User: The target is a MarR family transcriptional regulator from Halobacteria: MRKSGKWMVLLDERILELFVESDEDYMSVSEIAEHPRIPYSSQYVGQRSRKLANHGLLYAVGNGMYTLTDEGEAYLKGEYNAAENGNAEVSTSEDAGETQDEA

The starting design is a 64-residue minibinder: SEEEEEEEAGRSTHRLYDFGMANRDEKATSAFLEELLKTASPIAREKLRDAFKDTMADIKAANQ

Modelled complex:
């Protein structure tokens, strides 16, 4: 099951789930807030999206646009501990930053 | 249930943020937080404390 952080609220999970369930690679705050499962103001959705990005579960591409990170997807699968990198007994971070293209 | 408590906590943090951004008044927002805390579950209290810091930061930024 998912290992949520104390900083998280349920809206955070609803946002992450939208990225997985949608075929869109990225969405704006306005697009996220238009979904029926997001009965919150766009300004609050924006605040939560920014917080999710600060914790590494979303990536802010700019202009209020976000995309799901590998960590965000892992969180939804119960493979990431959002409680401050908790006591992850599995060594899953041996290659930190692998998805970056440093060419 | 835990899910209902989590949903109510999320609604409380949402209300705090919307109130704060609508009023842009730090004193009023602090008073509203104290009102919310009067009936908050332990889960909601922790989340409200965290949300208050973010709300106040956004109010200050909006007032610049």
């Amino acid at each position: 099951m998912r290992k949520s952080g104390k900083w998280m609220v349920l809206l955070d999970e609803r946002i992450l789930e939208l990225f997985v369930e949608s075929d869109e690679d990225y969405m704006s705050v306005s697009e996220i807030a238009e979904h029926p499962r997001i009965p919150y103001s766009s300004q609050y959705v924006g605040q939560r999206s920014r917080k999710l990005a600060n914790h590494g579960l979303l990536y802010a591409v700019g202009n209020g646009m976000y995309t799901l990170t590998d960590e965000g997807e892992a969180y939804l699968k119960g493979e990431y501990n959002a409680a401050e990198n908790g006591n992850a007994e599995v060594s899953t971070s041996e290659d930190a930053g692998e998805t970056q293209d440093e060419a | 249930s835990e899910e209902e408590e989590e949903e109510e906590a999320g609604r409380s943090t949402h209300r705090l943020y919307d109130f704060g951004m609508a009023n842009r008044d730090e004193k009023a927002t602090s008073a509203f937080l104290e009102e919310l805390l009067k009936t908050a579950s332990p889960i909601a209290r922790e989340k409200l404390r965290d949300a208050f810091k973010d709300t106040m930061a956004d109010i200050k930024a909006a007032n610049q």

How does it sit on the target?

Model: All structures and outcomes here are computed, not measured. On binder helix 1, Glu6 and Glu7 rest against target Leu10, while Thr13, His14, Tyr17, Asp18 and Met21 meet the target's stretch from Tyr40 to Gln47. On binder helix 3, Glu46 and Lys47 engage the target loop around Lys6, and Asp50, Asp54 and Asp58 form salt bridges with target Lys51 or Arg50.

User: What does the first step, E4L, do?

Model: Binder Glu4, on helix 1, has no lasting contact with the target. Computed binding stays about level. Leucine finds no partner either, and binder His14 loses its hydrogen bond to the target's Ser41 backbone at no apparent cost. The starting design remains the current lead.

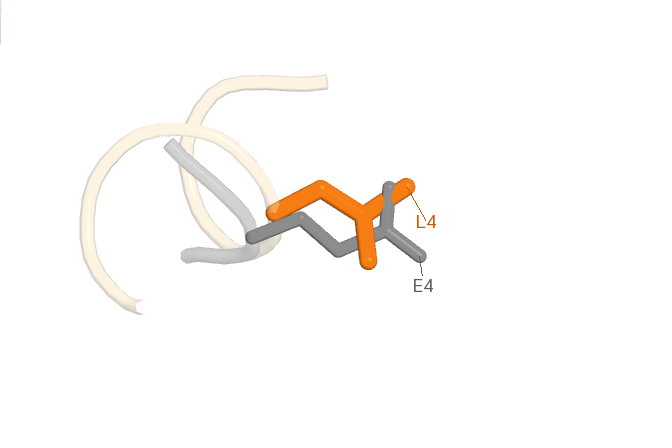
E4L is shown with the old side chain gray and the new one orange; target residues, blue in other close-ups, are too distant to appear. These views use one predicted model apiece and draw its polar contacts as dashes; the discussion ignores those that don't recur across predictions.

User: And H14R?

Model: Besides that bond to Ser41, binder His14 lies against target Tyr40 and Tyr44. Computed binding goes down sharply. The variant cannot be placed reliably, but long, charged arginine may fit poorly where a compact ring meets two tyrosines.

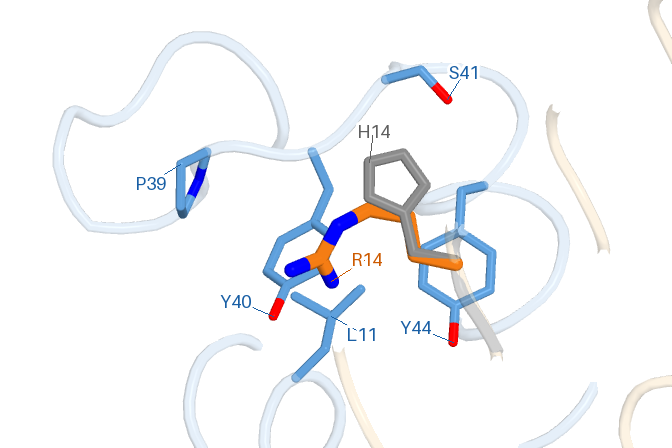
H14R is overlaid on the earlier pose, near target Tyr40, Ser41 and Tyr44.

User: What about shortening a side chain with E7D?

Model: Binder Glu7 leans on target Leu10. Predicted binding is essentially unchanged. Aspartate only grazes that leucine, suggesting the contact contributes little.

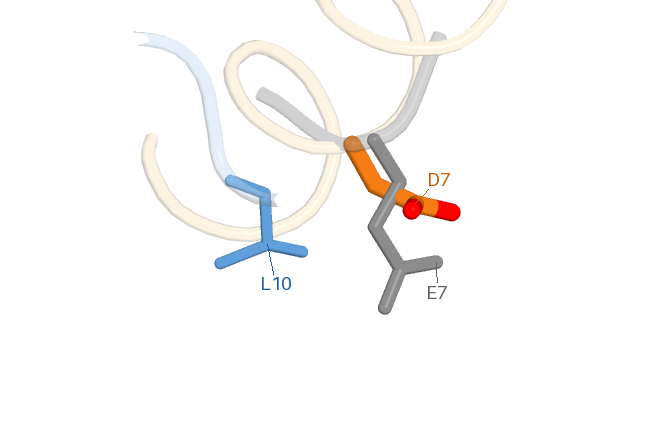
E7D is shown beside target Leu10.

User: What happens with K47Y on helix 3?

Model: Binder Lys47 donates hydrogen bonds to the backbone of target Lys6 and Met8. The mutation is predicted to weaken binding. No dependable pose emerges; a rigid tyrosine probably cannot reach several backbone carbonyls as lysine's flexible, charged tip does.

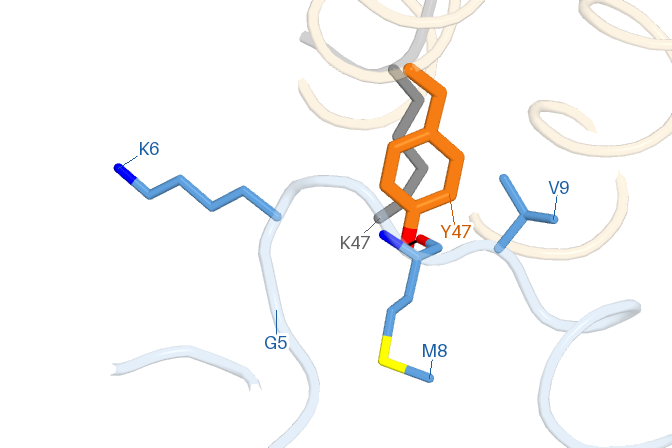
K47Y appears with target Gly5, Lys6, Met8 and Val9.

User: How does E7I fare?

Model: This replaces binder Glu7, against target Leu10, with a hydrophobic residue. Computed binding hardly moves. Isoleucine keeps the contact, so with aspartate also tolerated, this position seems undemanding.

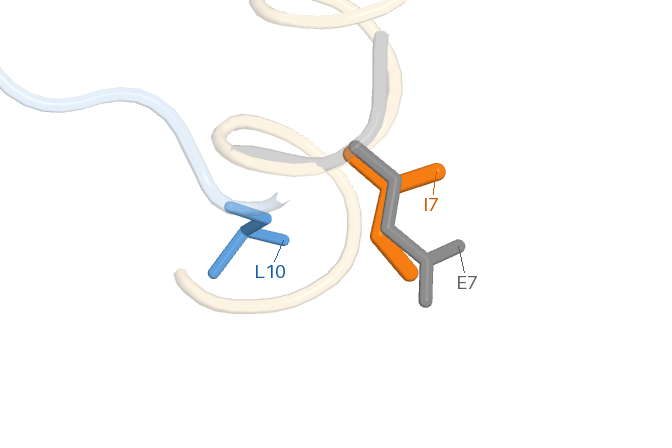
E7I is drawn next to target Leu10.

User: And next door, E6W?

Model: Binder Glu6 also touches target Leu10. The mutation is computed to be neutral. Tryptophan spreads across target Ser4, Met8, Val9, Leu10 and Glu13, yet the wider footprint brings no clear gain, which the contacts alone do not explain.

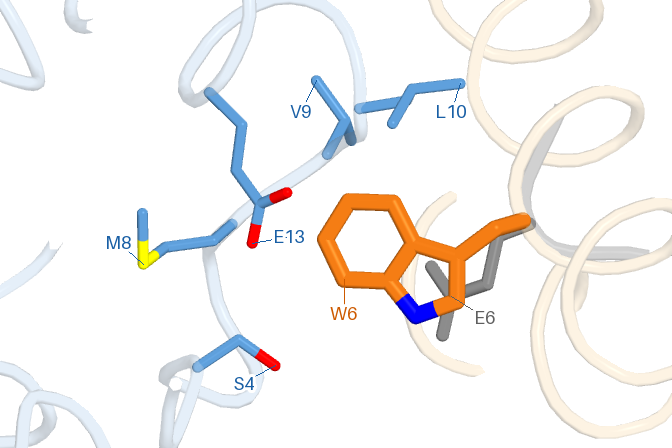
E6W is shown among target Ser4, Met8, Val9, Leu10 and Glu13.

User: What does D58E do?

Model: Binder Asp58, on helix 3, forms a salt bridge with target Arg50. The mutation is predicted to diminish binding greatly. The variant's placement is uncertain, but since the charge is preserved, the extra methylene probably upsets the pairing geometry.

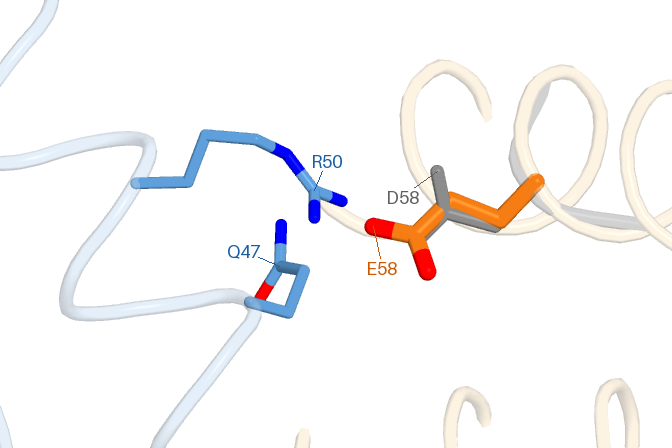
D58E is superimposed on the earlier pose beside target Gln47 and Arg50.

User: And D18Q?

Model: Binder Asp18, on helix 1, hydrogen-bonds to target Ser41. This variant is expected to be a much weaker binder. With no trustworthy pose, the cause is unclear: either the added length or the lost negative charge could matter.

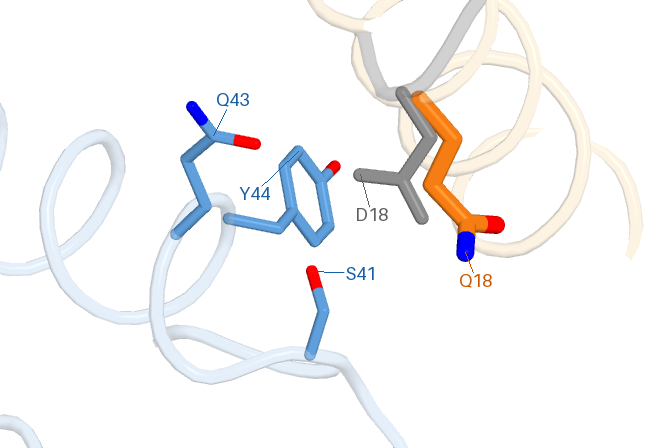
D18Q appears near target Ser41, Gln43 and Tyr44.

User: What about E46I?

Model: Binder Glu46, on helix 3, pairs with the positive charge of target Lys6. Computed binding holds steady. Isoleucine gives up the salt bridge but rests against the lysine, so the charge pair seems replaceable, perhaps because water already screens it.

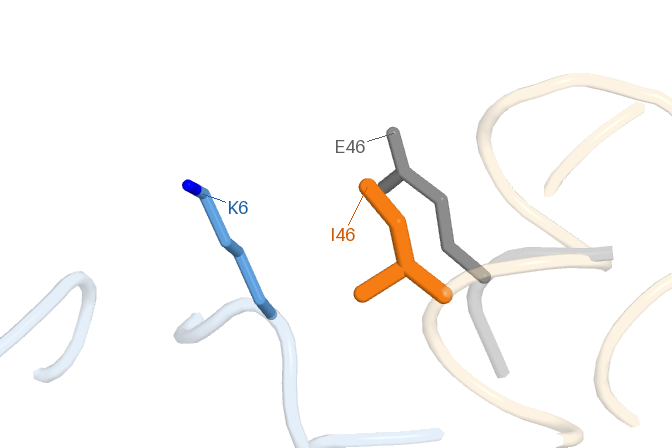
E46I is shown with target Lys6.

User: How does E6L compare with the current lead?

Model: That is still the starting design, with binder Glu6 against target Leu10. The mutation is predicted to boost binding and is carried forward. Leucine touches the same residue, plausibly making a better hydrophobic match. Since tryptophan brings no gain, size and shape probably count too.

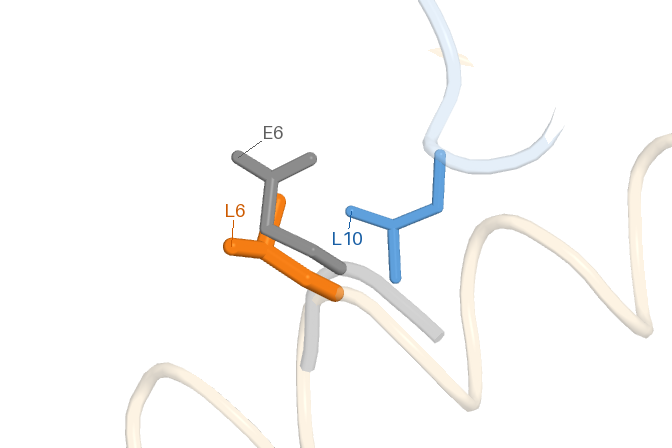
E6L is drawn beside target Leu10.

User: With binder Leu6 in place, what does H14D do?

Model: It removes the histidine that meets target Tyr40, Tyr44 and the Ser41 backbone. The mutation is computed to be highly unfavorable, and the binder has no well-defined placement. Both arginine and aspartate fare badly despite opposite charges, suggesting that the ring's shape is what suits these tyrosines.

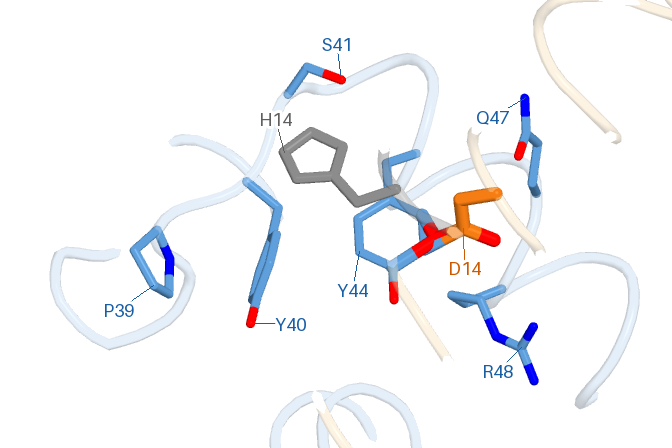
H14D is shown with target residues including Tyr40, Ser41 and Tyr44.

User: And Y17Q?

Model: Binder Tyr17, on helix 1, lies across target Gln43, Tyr44 and Gln47. Computed binding goes down steeply. The new contacts cannot be assigned with confidence, but glutamine presumably lacks the broad, flat surface needed to cover this piece of target helix.

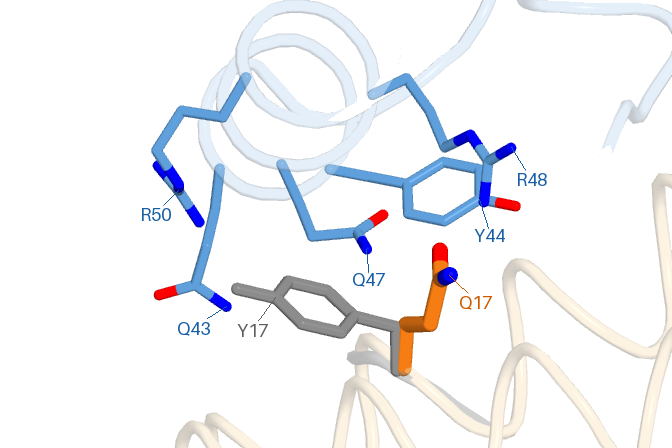
Y17Q is laid onto the earlier pose, near target Gln43, Tyr44 and Gln47.

User: What about Y17F?

Model: This takes the hydroxyl off the same ring, which faces target Gln43, Tyr44 and Gln47. It is predicted to strengthen binding and joins E6L in the current lead. Phenylalanine keeps those contacts, while target Gln47 gains packing from binder Asp54 and hydrogen bonds from binder Thr55 and Asp58. Removing the hydroxyl may let helix 3 settle closer. Binder Asp18 loses its bond to target Ser41, so that bond alone is unlikely to explain the D18Q result.

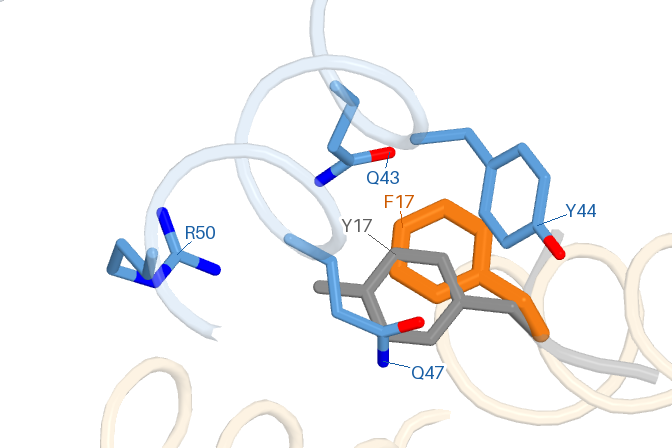
Y17F appears with target Gln43, Tyr44, Gln47 and Arg50.

User: What does the next step, G10E, do?

Model: Binder Gly10, on helix 1, has no side chain and only brushes target Tyr44. Computed binding goes up greatly, and this variant becomes the current lead. Glutamate nestles against target Leu10, Leu11 and Tyr40, hydrogen-bonding to both leucines' backbone and to Tyr40. It likely fills a gap and satisfies exposed backbone NH groups where a target helix begins, a natural site for a carboxylate.

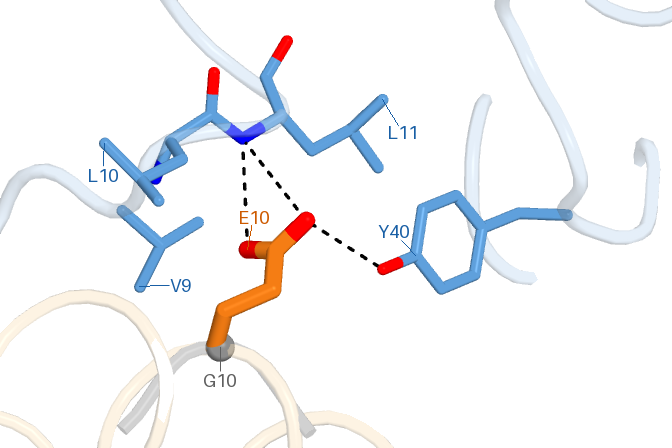
G10E is shown with target Val9, Leu10, Leu11 and Tyr40.

User: And K47P?

Model: In the current lead, binder Lys47 bonds to the backbone of target Gly5, Lys6 and Met8 and rests on Met8. The mutation is predicted to weaken binding severely. Proline only skims the target loop from Lys6 to Val9. It cannot donate those hydrogen bonds and may also distort helix 3.

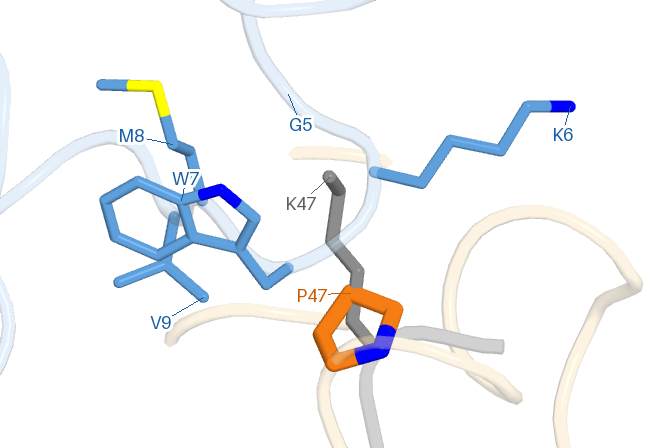
K47P is drawn alongside the target loop from Gly5 to Val9.

User: How about E46Q?

Model: Binder Glu46 now both lies against target Lys6 and forms a salt bridge with it. Predicted binding is much the same. Glutamine retains only the packing, which, as with isoleucine, appears sufficient. The current lead keeps its glutamate.

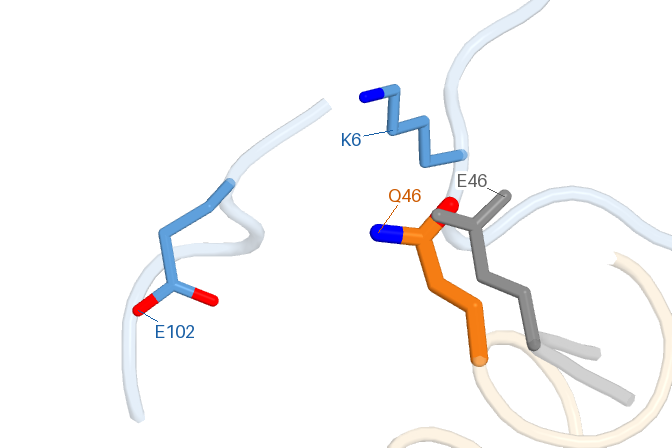
E46Q appears with target Lys6 and Glu102.

User: What happens with T55V?

Model: Binder Thr55, on helix 3, hydrogen-bonds to target Gln47. Computed binding shows no real change. Valine, similar in shape but without a hydroxyl, scarcely reaches that glutamine, suggesting the bond is dispensable. Threonine stays.

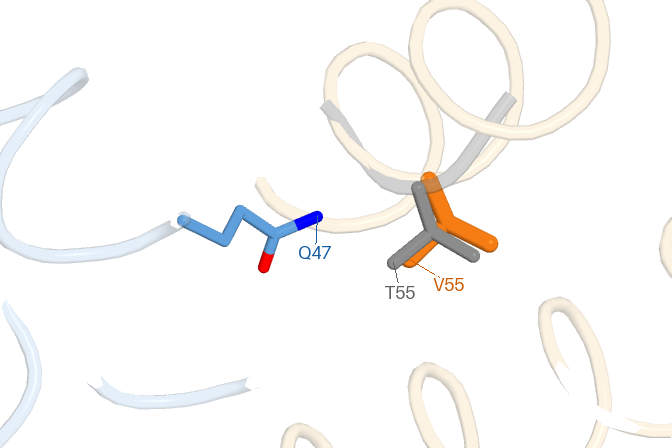
T55V is shown beside target Gln47.

User: Which design is best overall, and what does this target want?

Model: The best carries E6L, G10E and Y17F, and is expected to be a much stronger binder than the start.

Its sequence is: SEEEELEEAERSTHRLFDFGMANRDEKATSAFLEELLKTASPIAREKLRDAFKDTMADIKAANQ

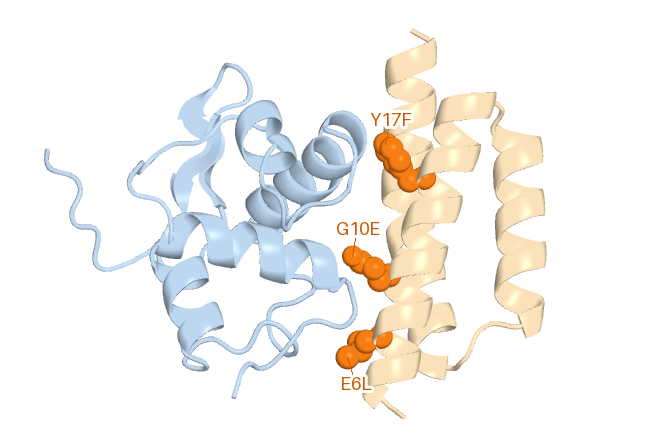
The whole final complex shows the target in pale blue and the binder in pale orange, with side chains that differ from the start as orange spheres.

On binder helix 1, the predictions favor a medium-sized hydrophobic residue at position 6 against target Leu10, and especially a glutamate at 10 to engage target Tyr40 and the backbone of Leu10 and Leu11. They favor histidine at 14 against target Tyr40 and Tyr44, and phenylalanine at 17 across target Gln43, Tyr44 and Gln47.

On helix 3, they favor lysine at 47 to hold the target loop's backbone and a short acid at 58 for target Arg50. Binder Asp50 and Asp54 pair with target Lys51, though no step tests them. Binder positions 4, 7, 46 and 55 tolerate the substitutions tried.

The predictions argue against losing the rings at binder positions 14 and 17, putting tyrosine or proline at 47, or making the seemingly mild changes D18Q and D58E. Matching a side chain's shape and reach to its site appears to matter more than simply adding contacts.